Side-chain replacements in a nanobody designed against a GIY-YIG domain-containing protein

The target is a GIY-YIG domain-containing protein, possibly represented here by a single domain. All structures and binding effects below come from computation, and none has been measured.

Target sequence: MKYIDDLIEYCNQAKAAKPVQTFELTNLSQLESLTHGIYIIEQVDGDIEQTFADLSAFKKTKARACPKLNRPSSVMYVGSSTTGLKKRIVQHLGDGPKQTYALHLSHWFRGKYRITIRVYSESPEVIQIIEDAISFDLAPAFGKQGGNNK

Starting nanobody sequence: EVQLQASGGGLVQAGGSLRLSCAASGRTDDIAAWAWFRQAPGKEREFVTAIHVFKPRTSYTDSVKGRFTISRDNAKNTVYLEMNSLKPEDTAVYYCATSNNLNLTNVDLPGEWDYWGQGTQVTVSS

Modelled complex:
């Protein structure tokens, strides 16, 4: 069964994978040549219950497409990109289209956040499995958690 | 690299109004904050106002609060300074600046800003 053999191989690669670099994002130019990576957006200090309520209220305005609400956590979002990491981060920061599902932070979040970038050399299929695993473990307040697309 | 062009300065009577513009070109998608500074003859460059791109935060020096307003257009490559109730003390060369730092906190320090425009002269007569 070639399809199942491929999935097993991707999982083996994901399990063994290490990021080739990890850094805290301070300047968007750090992402200029990066297409493949996983990002973790965290609230730094502040009230996680208030942050959860604030995005819930912003989402109800329907001004912008917001991710699903899970439960309060200092980890706000876990995601990846294999085609344009800078563009995806900019969407979360609030400078993307209103119909794009993202945090849209500049429109509602007044606290401090930290964005950690983990760069991987693996294929898009392997990176998706790594993201699923990280998001399952970190249980972010918003967005997909684990491998369930529904 | 960002290039900035400030415009809109001129001579105005005390109590009057001016609108300054700062247009950016080059790598404008890295800009995380904008500022206006001013420098009067014989004085050090001083902070006027700043606006953050990715945070809902603006800052003003105390002497201009309520009189000056910074805004950014939807194209995100231009900022404006609306100056009302102008005083002779506002006479200076006004400089715009940008920073690529997402976490900029010391907005009043000129060394924190990455790129500078050439400035535009504002003269307020009594």
């Amino acid at each position: 069964m070639k399809y199942i053999d491929d999935l097993i191989e991707y999982c083996n690669q994901a399990k063994a994978a290490k990021p080739v670099q990890t850094f805290e994002l301070t300047n968007l130019s750090q992402l200029e040549s990066l297409t493949h990576g996983i990002y973790i957006i965290e609230q730094v200090d502040g009230d996680i219950e208030q942050t959860f309520a604030d995005l819930s209220a912003f989402k109800k305005t329907k001004a912008r497409a917001c991710p699903k609400l899970n439960r309060p956590s200092s980890v706000m979002y876990v995601g990846s990109s294999t085609t344009g990491l800078k563009k995806r981060i900019v969407q979360h920061l609030g400078d993307g289209p209103k119909q794009t599902y993202a945090l849209h932070l500049s429109h509602w979040f007044r606290g401090k956040y930290r964005i950690t970038i983990r760069v991987y050399s693996e294929s898009p299929e392997v990176i998706q499995i790594i993201e699923d695993a990280i998001s399952f473990d970190l249980a972010p307040a918003f967005g997909k958690q684990g491998g369930n697309n529904k | 690299e960002v290039q900035l062009q400030a415009s809109g300065g001129g001579l105005v009577q005390a109590g009057g109004s001016l609108r300054l513009s700062c247009a950016a070109s080059g790598r404008t998608d890295d800009i995380a904050a904008w500022a206006w500074f001013r420098q009067a003859p014989g004085k050090e460059r001083e902070f006027v106002t700043a606006i953050h791109v990715f945070k809902p935060r603006t800052s003003y020096t105390d002497s201009v609060k309520g009189r000056f307003t910074i805004s950014r257009d939807n194209a995100k490559n231009t900022v404006y300074l609306e100056m009302n109730s102008l005083k002779p003390e506002d006479t200076a060369v006004y400089y715009c600046a940008t920073s690529n730092n997402l976490n900029l906190t010391n907005v009043d320090l000129p060394g924190e800003w990455d790129y500078w425009g050439q400035g535009t002269q504002v003269t307020v007569s009594s």

The site spans the target's strand, loop and helix residues from E24 to S29, helical E32, K86 and L93, loop residue D95, and much of the stretch from L105 to I115. Numbering runs sequentially along each chain and follows no antibody scheme. At the start, binder D29 and D30 in CDR1 form salt bridges with target K86, while binder F54, K55 and P56 in CDR2 and L102 in CDR3 supply most of the packing. Each mutant is built on and compared with the incumbent, the best design so far.

All told, the F54G/K55E mutant is predicted to bind the target far more weakly. In the incumbent, binder F54 rests against target L28, L93 and D95, and binder K55 lies against target Y113. The mutant finds no reliable pose. Glycine removes a ring from a largely hydrophobic patch and glutamate reverses a charge, and either could be responsible.

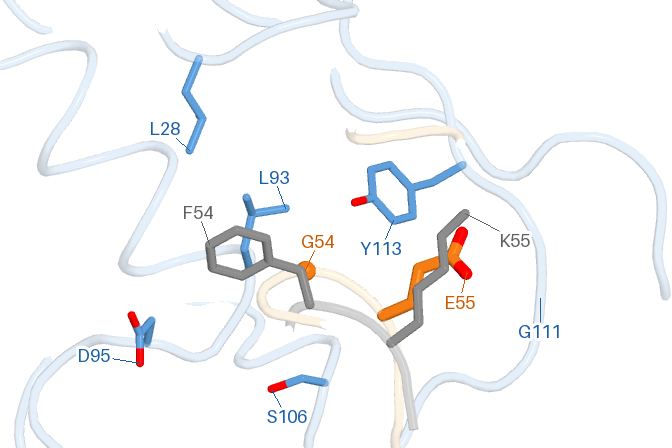
F54G/K55E near target L28, L93, D95 and Y113, with old side chains in gray, new ones in orange and target residues in blue. Only one of the repeated predictions is pictured each time, with dashes for its possible hydrogen bonds; the text follows the consensus of the predictions, so the two can differ.

P56R/L102F in the binder is expected to lower affinity. Binder P56 sits against target S106, F109 and R110, with a backbone hydrogen bond to R110. Arginine keeps S106 but trades the rest for contact and a hydrogen bond with target H107. Binder F102 retains the leucine's packing on target L25, T26 and L28 and its backbone bond to T26, and also reaches Y113 and I115. The pairing leaves the source of the loss open.

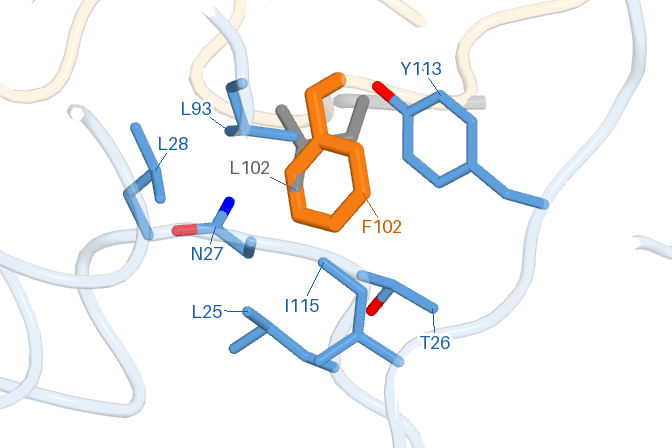
L102F beside target L25, T26, L28, Y113 and I115.

What F54T/L102F does to predicted binding is weaken it greatly. No dependable pose remains, so new contacts cannot be assigned. Threonine is probably too small and polar to cover target L28 and L93 as binder F54 does, although the accompanying L102F may contribute.

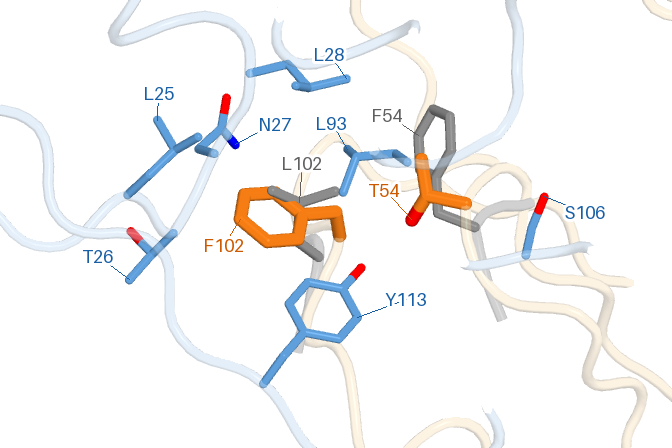
F54T/L102F with target L25, T26, L28 and L93.

The N100D mutant is predicted to bind more strongly. In CDR3, binder N100 only grazes target T26, N27 and L28. The aspartate hydrogen bonds to target N27 and S29, including the S29 backbone, and pairs its own backbone with that of target L28. A carboxylate is well suited to accepting such bonds where a loop enters a helix, which may explain the gain. Elsewhere, binder R27, D29 and F54 gain packing on target E32, K86 and V90, respectively, while binder P56 loses contacts. This mutant becomes the incumbent.

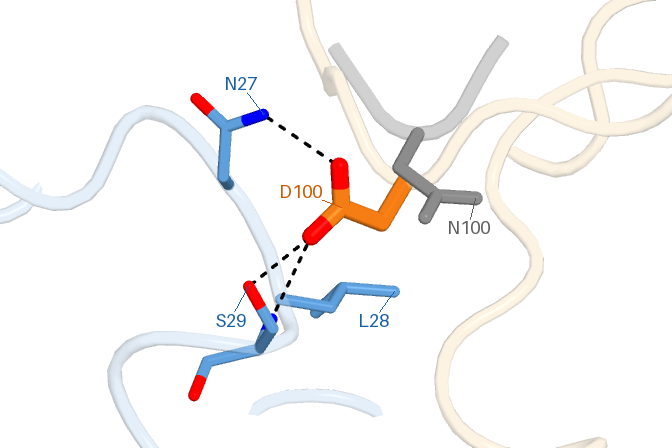
N100D beside target N27, L28 and S29.

R57I/N103Y is expected to raise affinity. Neither original binder residue holds a steady contact, and I57 makes none in this model. Binder Y103, however, packs against target T26 and Y113, while binder F54 loses target V90. The added aromatic surface is the likelier source of the gain, though it is not tested alone. Both replacements are carried forward.

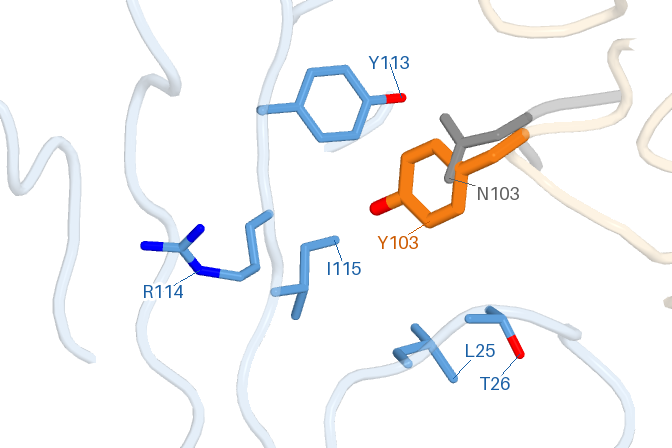
N103Y with target T26, Y113 and neighboring residues.

The computed effect of S99V/T105D is to strengthen binding. Binder position 99 has no lasting target contact as either serine or valine. Binder T105 has none either, but D105 forms a salt bridge with target K112. Binder F54 also gains a backbone hydrogen bond to target Y113 and binder P56 gains packing on target S106 and W108, while binder D100 loses its bonds to target N27 and L28. The new charge pair plausibly helps, but an indirect effect of valine cannot be excluded. Both replacements join the incumbent.

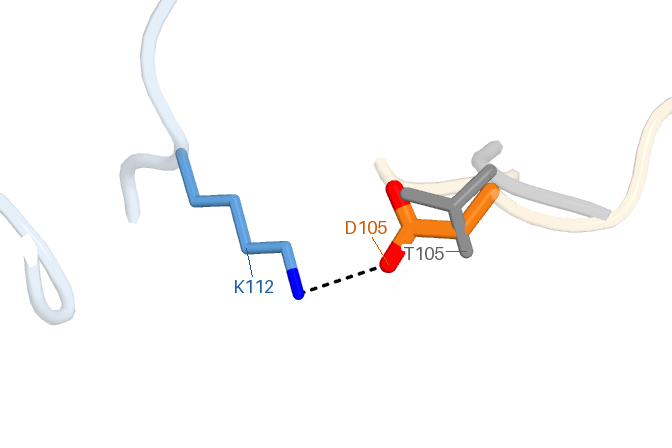
T105D and target K112, with the old binder laid onto the new pose.

Overall, the F54M/K55S mutant is modelled as binding far more weakly. The incumbent's F54 covers target L28 and L93 and its K55 lies along target Y113, whereas the mutant has no trustworthy pose. Methionine is hydrophobic but lacks a flat, rigid ring, and serine lacks the long aliphatic stem of lysine. Either difference could matter.

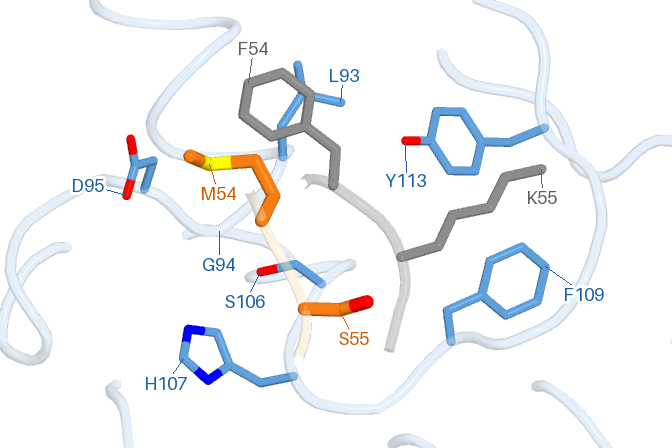
F54M/K55S laid onto the earlier design's pose, near target L93, D95 and Y113.

D29P/L102I is expected to lower affinity sharply. Proline removes the salt bridge from binder D29 to target K86, and CDR1 also loses the bridge from binder R27 to target E32 and the packing of binder D30 on target S29. Binder I102 keeps the leucine's contacts and adds target L93. Proline may distort CDR1, or the branched isoleucine may fit poorly in ways the contacts do not reveal.

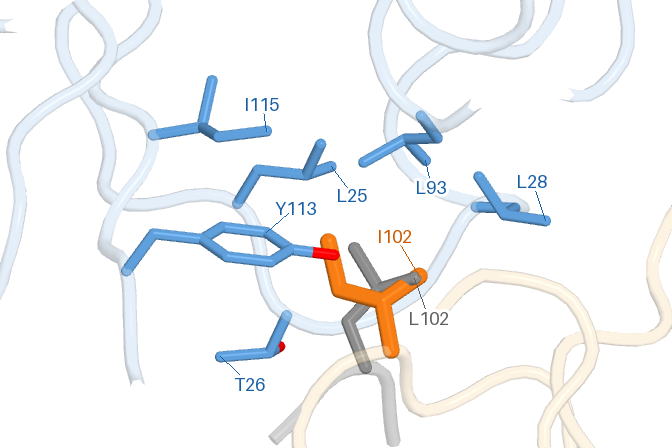
L102I among target L25, T26, L28 and L93.

What L102F alone does to predicted binding is weaken it. The binder keeps target L25, T26 and the backbone bond to T26, but exchanges target L28 for N27, Y113 and I115. Touching more residues evidently does not ensure a better fit. Since the earlier P56R/L102F mutant keeps L28 and also fares worse, the bulk or shape of the ring may matter more than that lost contact.

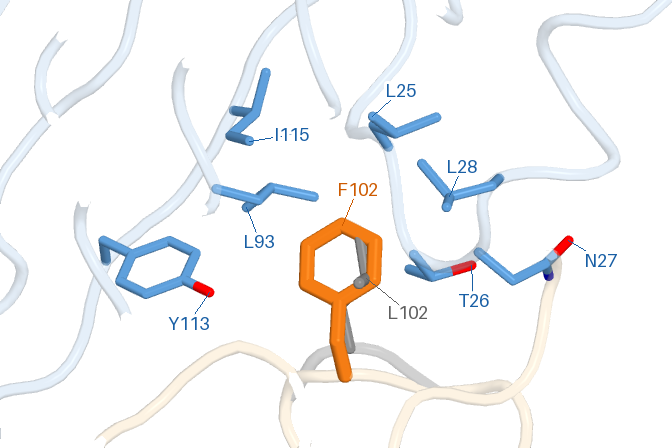
L102F with target L25, T26, N27, L28, Y113 and I115.

The R27S/D29G mutant is predicted to bind about as well as the incumbent. Binder S27 gives up the salt bridge to target E32, and binder G29 gives up the one to target K86, merely brushing target L28. These bridges may be worth little, or relief of the repulsion between binder R27 and target K86 may offset their loss. This also suggests that the missing bridges alone do not explain D29P/L102I. The incumbent is retained.

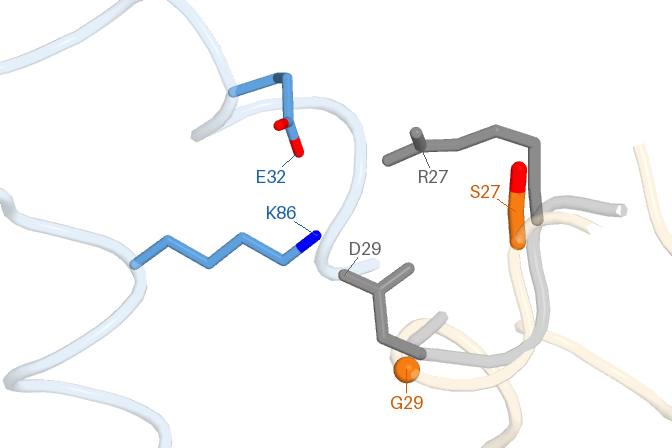
R27S/D29G opposite target E32 and K86.

Y103P is expected to reduce affinity greatly. In the incumbent, binder Y103 packs against target E24, L25, T26, Y113 and R114 and hydrogen bonds to the backbones of target L25 and I115. Proline makes only glancing contact with target T26 and N27. Binder L102 also loses target L25, and binder D105 loses its bridge to target K112. The tyrosine appears to anchor CDR3, although proline may additionally bend the loop.

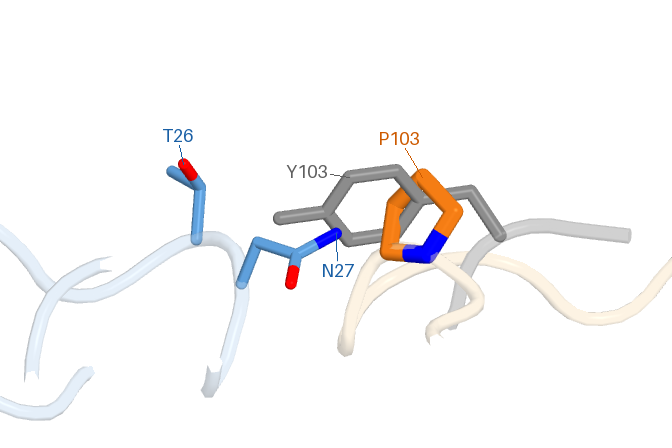
Y103P near target T26 and N27, with the old binder laid onto the new pose.

The computed effect of N101K/L102A is much weaker binding. Binder N101 makes a backbone hydrogen bond with target N27, and binder L102 nestles against target L25, T26 and L28. The mutant settles into no reliable pose. Alanine probably leaves that hydrophobic surface underfilled, but the lysine may share responsibility.

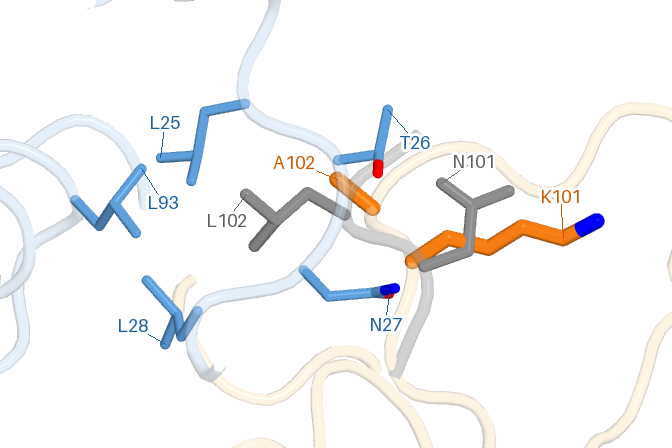
N101K/L102A laid onto the earlier design's pose, beside target L25, T26, N27 and L28.

All told, the P56S/Y103E mutant is predicted to bind far more weakly. The incumbent's P56 packs against target S106, W108, F109 and R110, and its Y103 spans two segments of the target. No convincing pose survives the change. Serine offers less nonpolar surface and rigidity, while glutamate would put a negative charge near target E24 in place of a ring. Their effects cannot be separated.

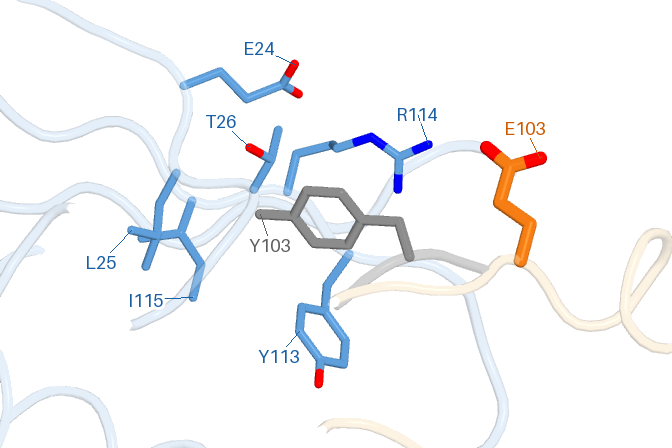
Y103E laid onto the earlier design's pose, with target E24, L25, T26, Y113, R114 and I115.

D100E is expected to leave affinity essentially intact. Both acidic binder residues pack against target N27, so the position seems to have room for an extra methylene group. The incumbent keeps D100.

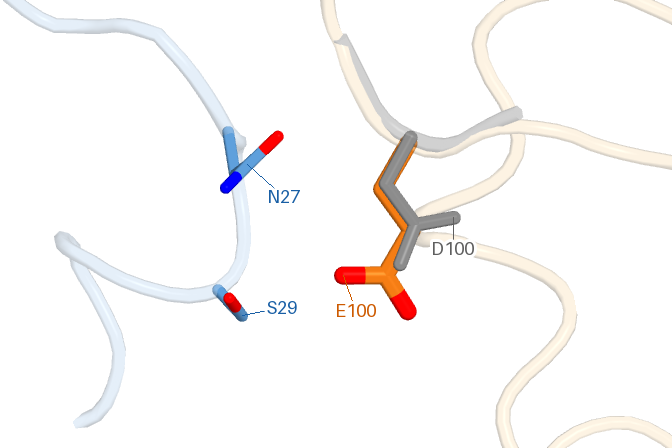
D100E beside target N27 and S29.

What V53T/K55S does to predicted binding is weaken it severely. Binder V53 scarcely reaches target S106, binder K55 rests on target Y113, and the mutant lacks a dependable pose. Every mutant that replaces K55 behaves this way, which points to the lysine, but each carries a second replacement. Here, threonine could also disturb the shape of CDR2.

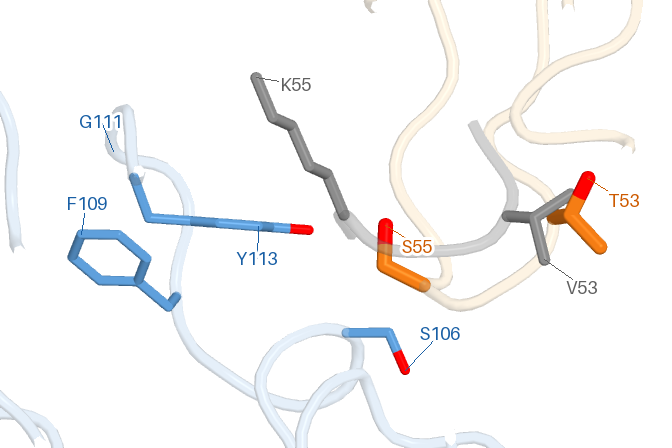
V53T/K55S laid onto the earlier design's pose, near target S106, F109 and Y113.

The best design overall is the incumbent carrying R57I/S99V/N100D/N103Y/T105D. It is predicted to bind far more strongly than the starting nanobody, with a confidently modelled interface in which binder I57 also touches target R110.

Final nanobody sequence: EVQLQASGGGLVQAGGSLRLSCAASGRTDDIAAWAWFRQAPGKEREFVTAIHVFKPITSYTDSVKGRFTISRDNAKNTVYLEMNSLKPEDTAVYYCATVDNLYLDNVDLPGEWDYWGQGTQVTVSS

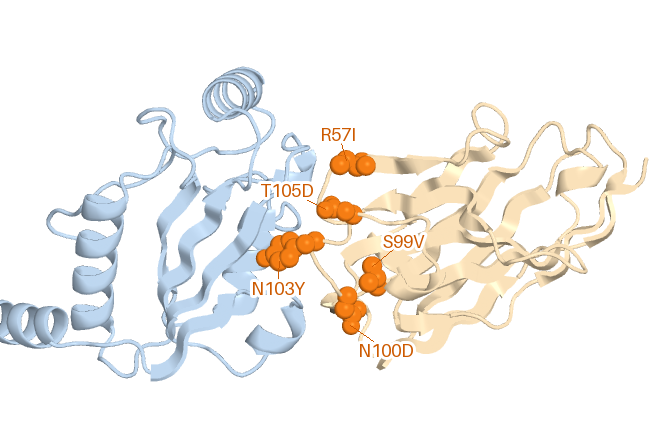
The final complex, with the target in pale blue, the binder in pale orange and side chains that differ from the start as orange spheres.

The predictions favor a binder that engages the target through CDR3 and CDR2 together. In CDR3, they favor leucine at 102 against target L25, T26 and L28, tyrosine at 103 between the target's E24–T26 and Y113–I115 segments, and either acidic residue at 100 beside target N27. Aspartate at 105, facing target K112, also appears useful, though it arrives together with V99. In CDR2, they favor keeping F54 on target L28 and L93, K55 along target Y113 and P56 against target S106 and W108–R110, with the caveat that all this evidence comes from paired replacements. The CDR1 charges at 27 and 29 appear dispensable when removed together. The predictions argue most directly against phenylalanine at binder position 102 and proline at 103, and more tentatively against proline at 29 or small or polar substitutes for the residues that supply the packing.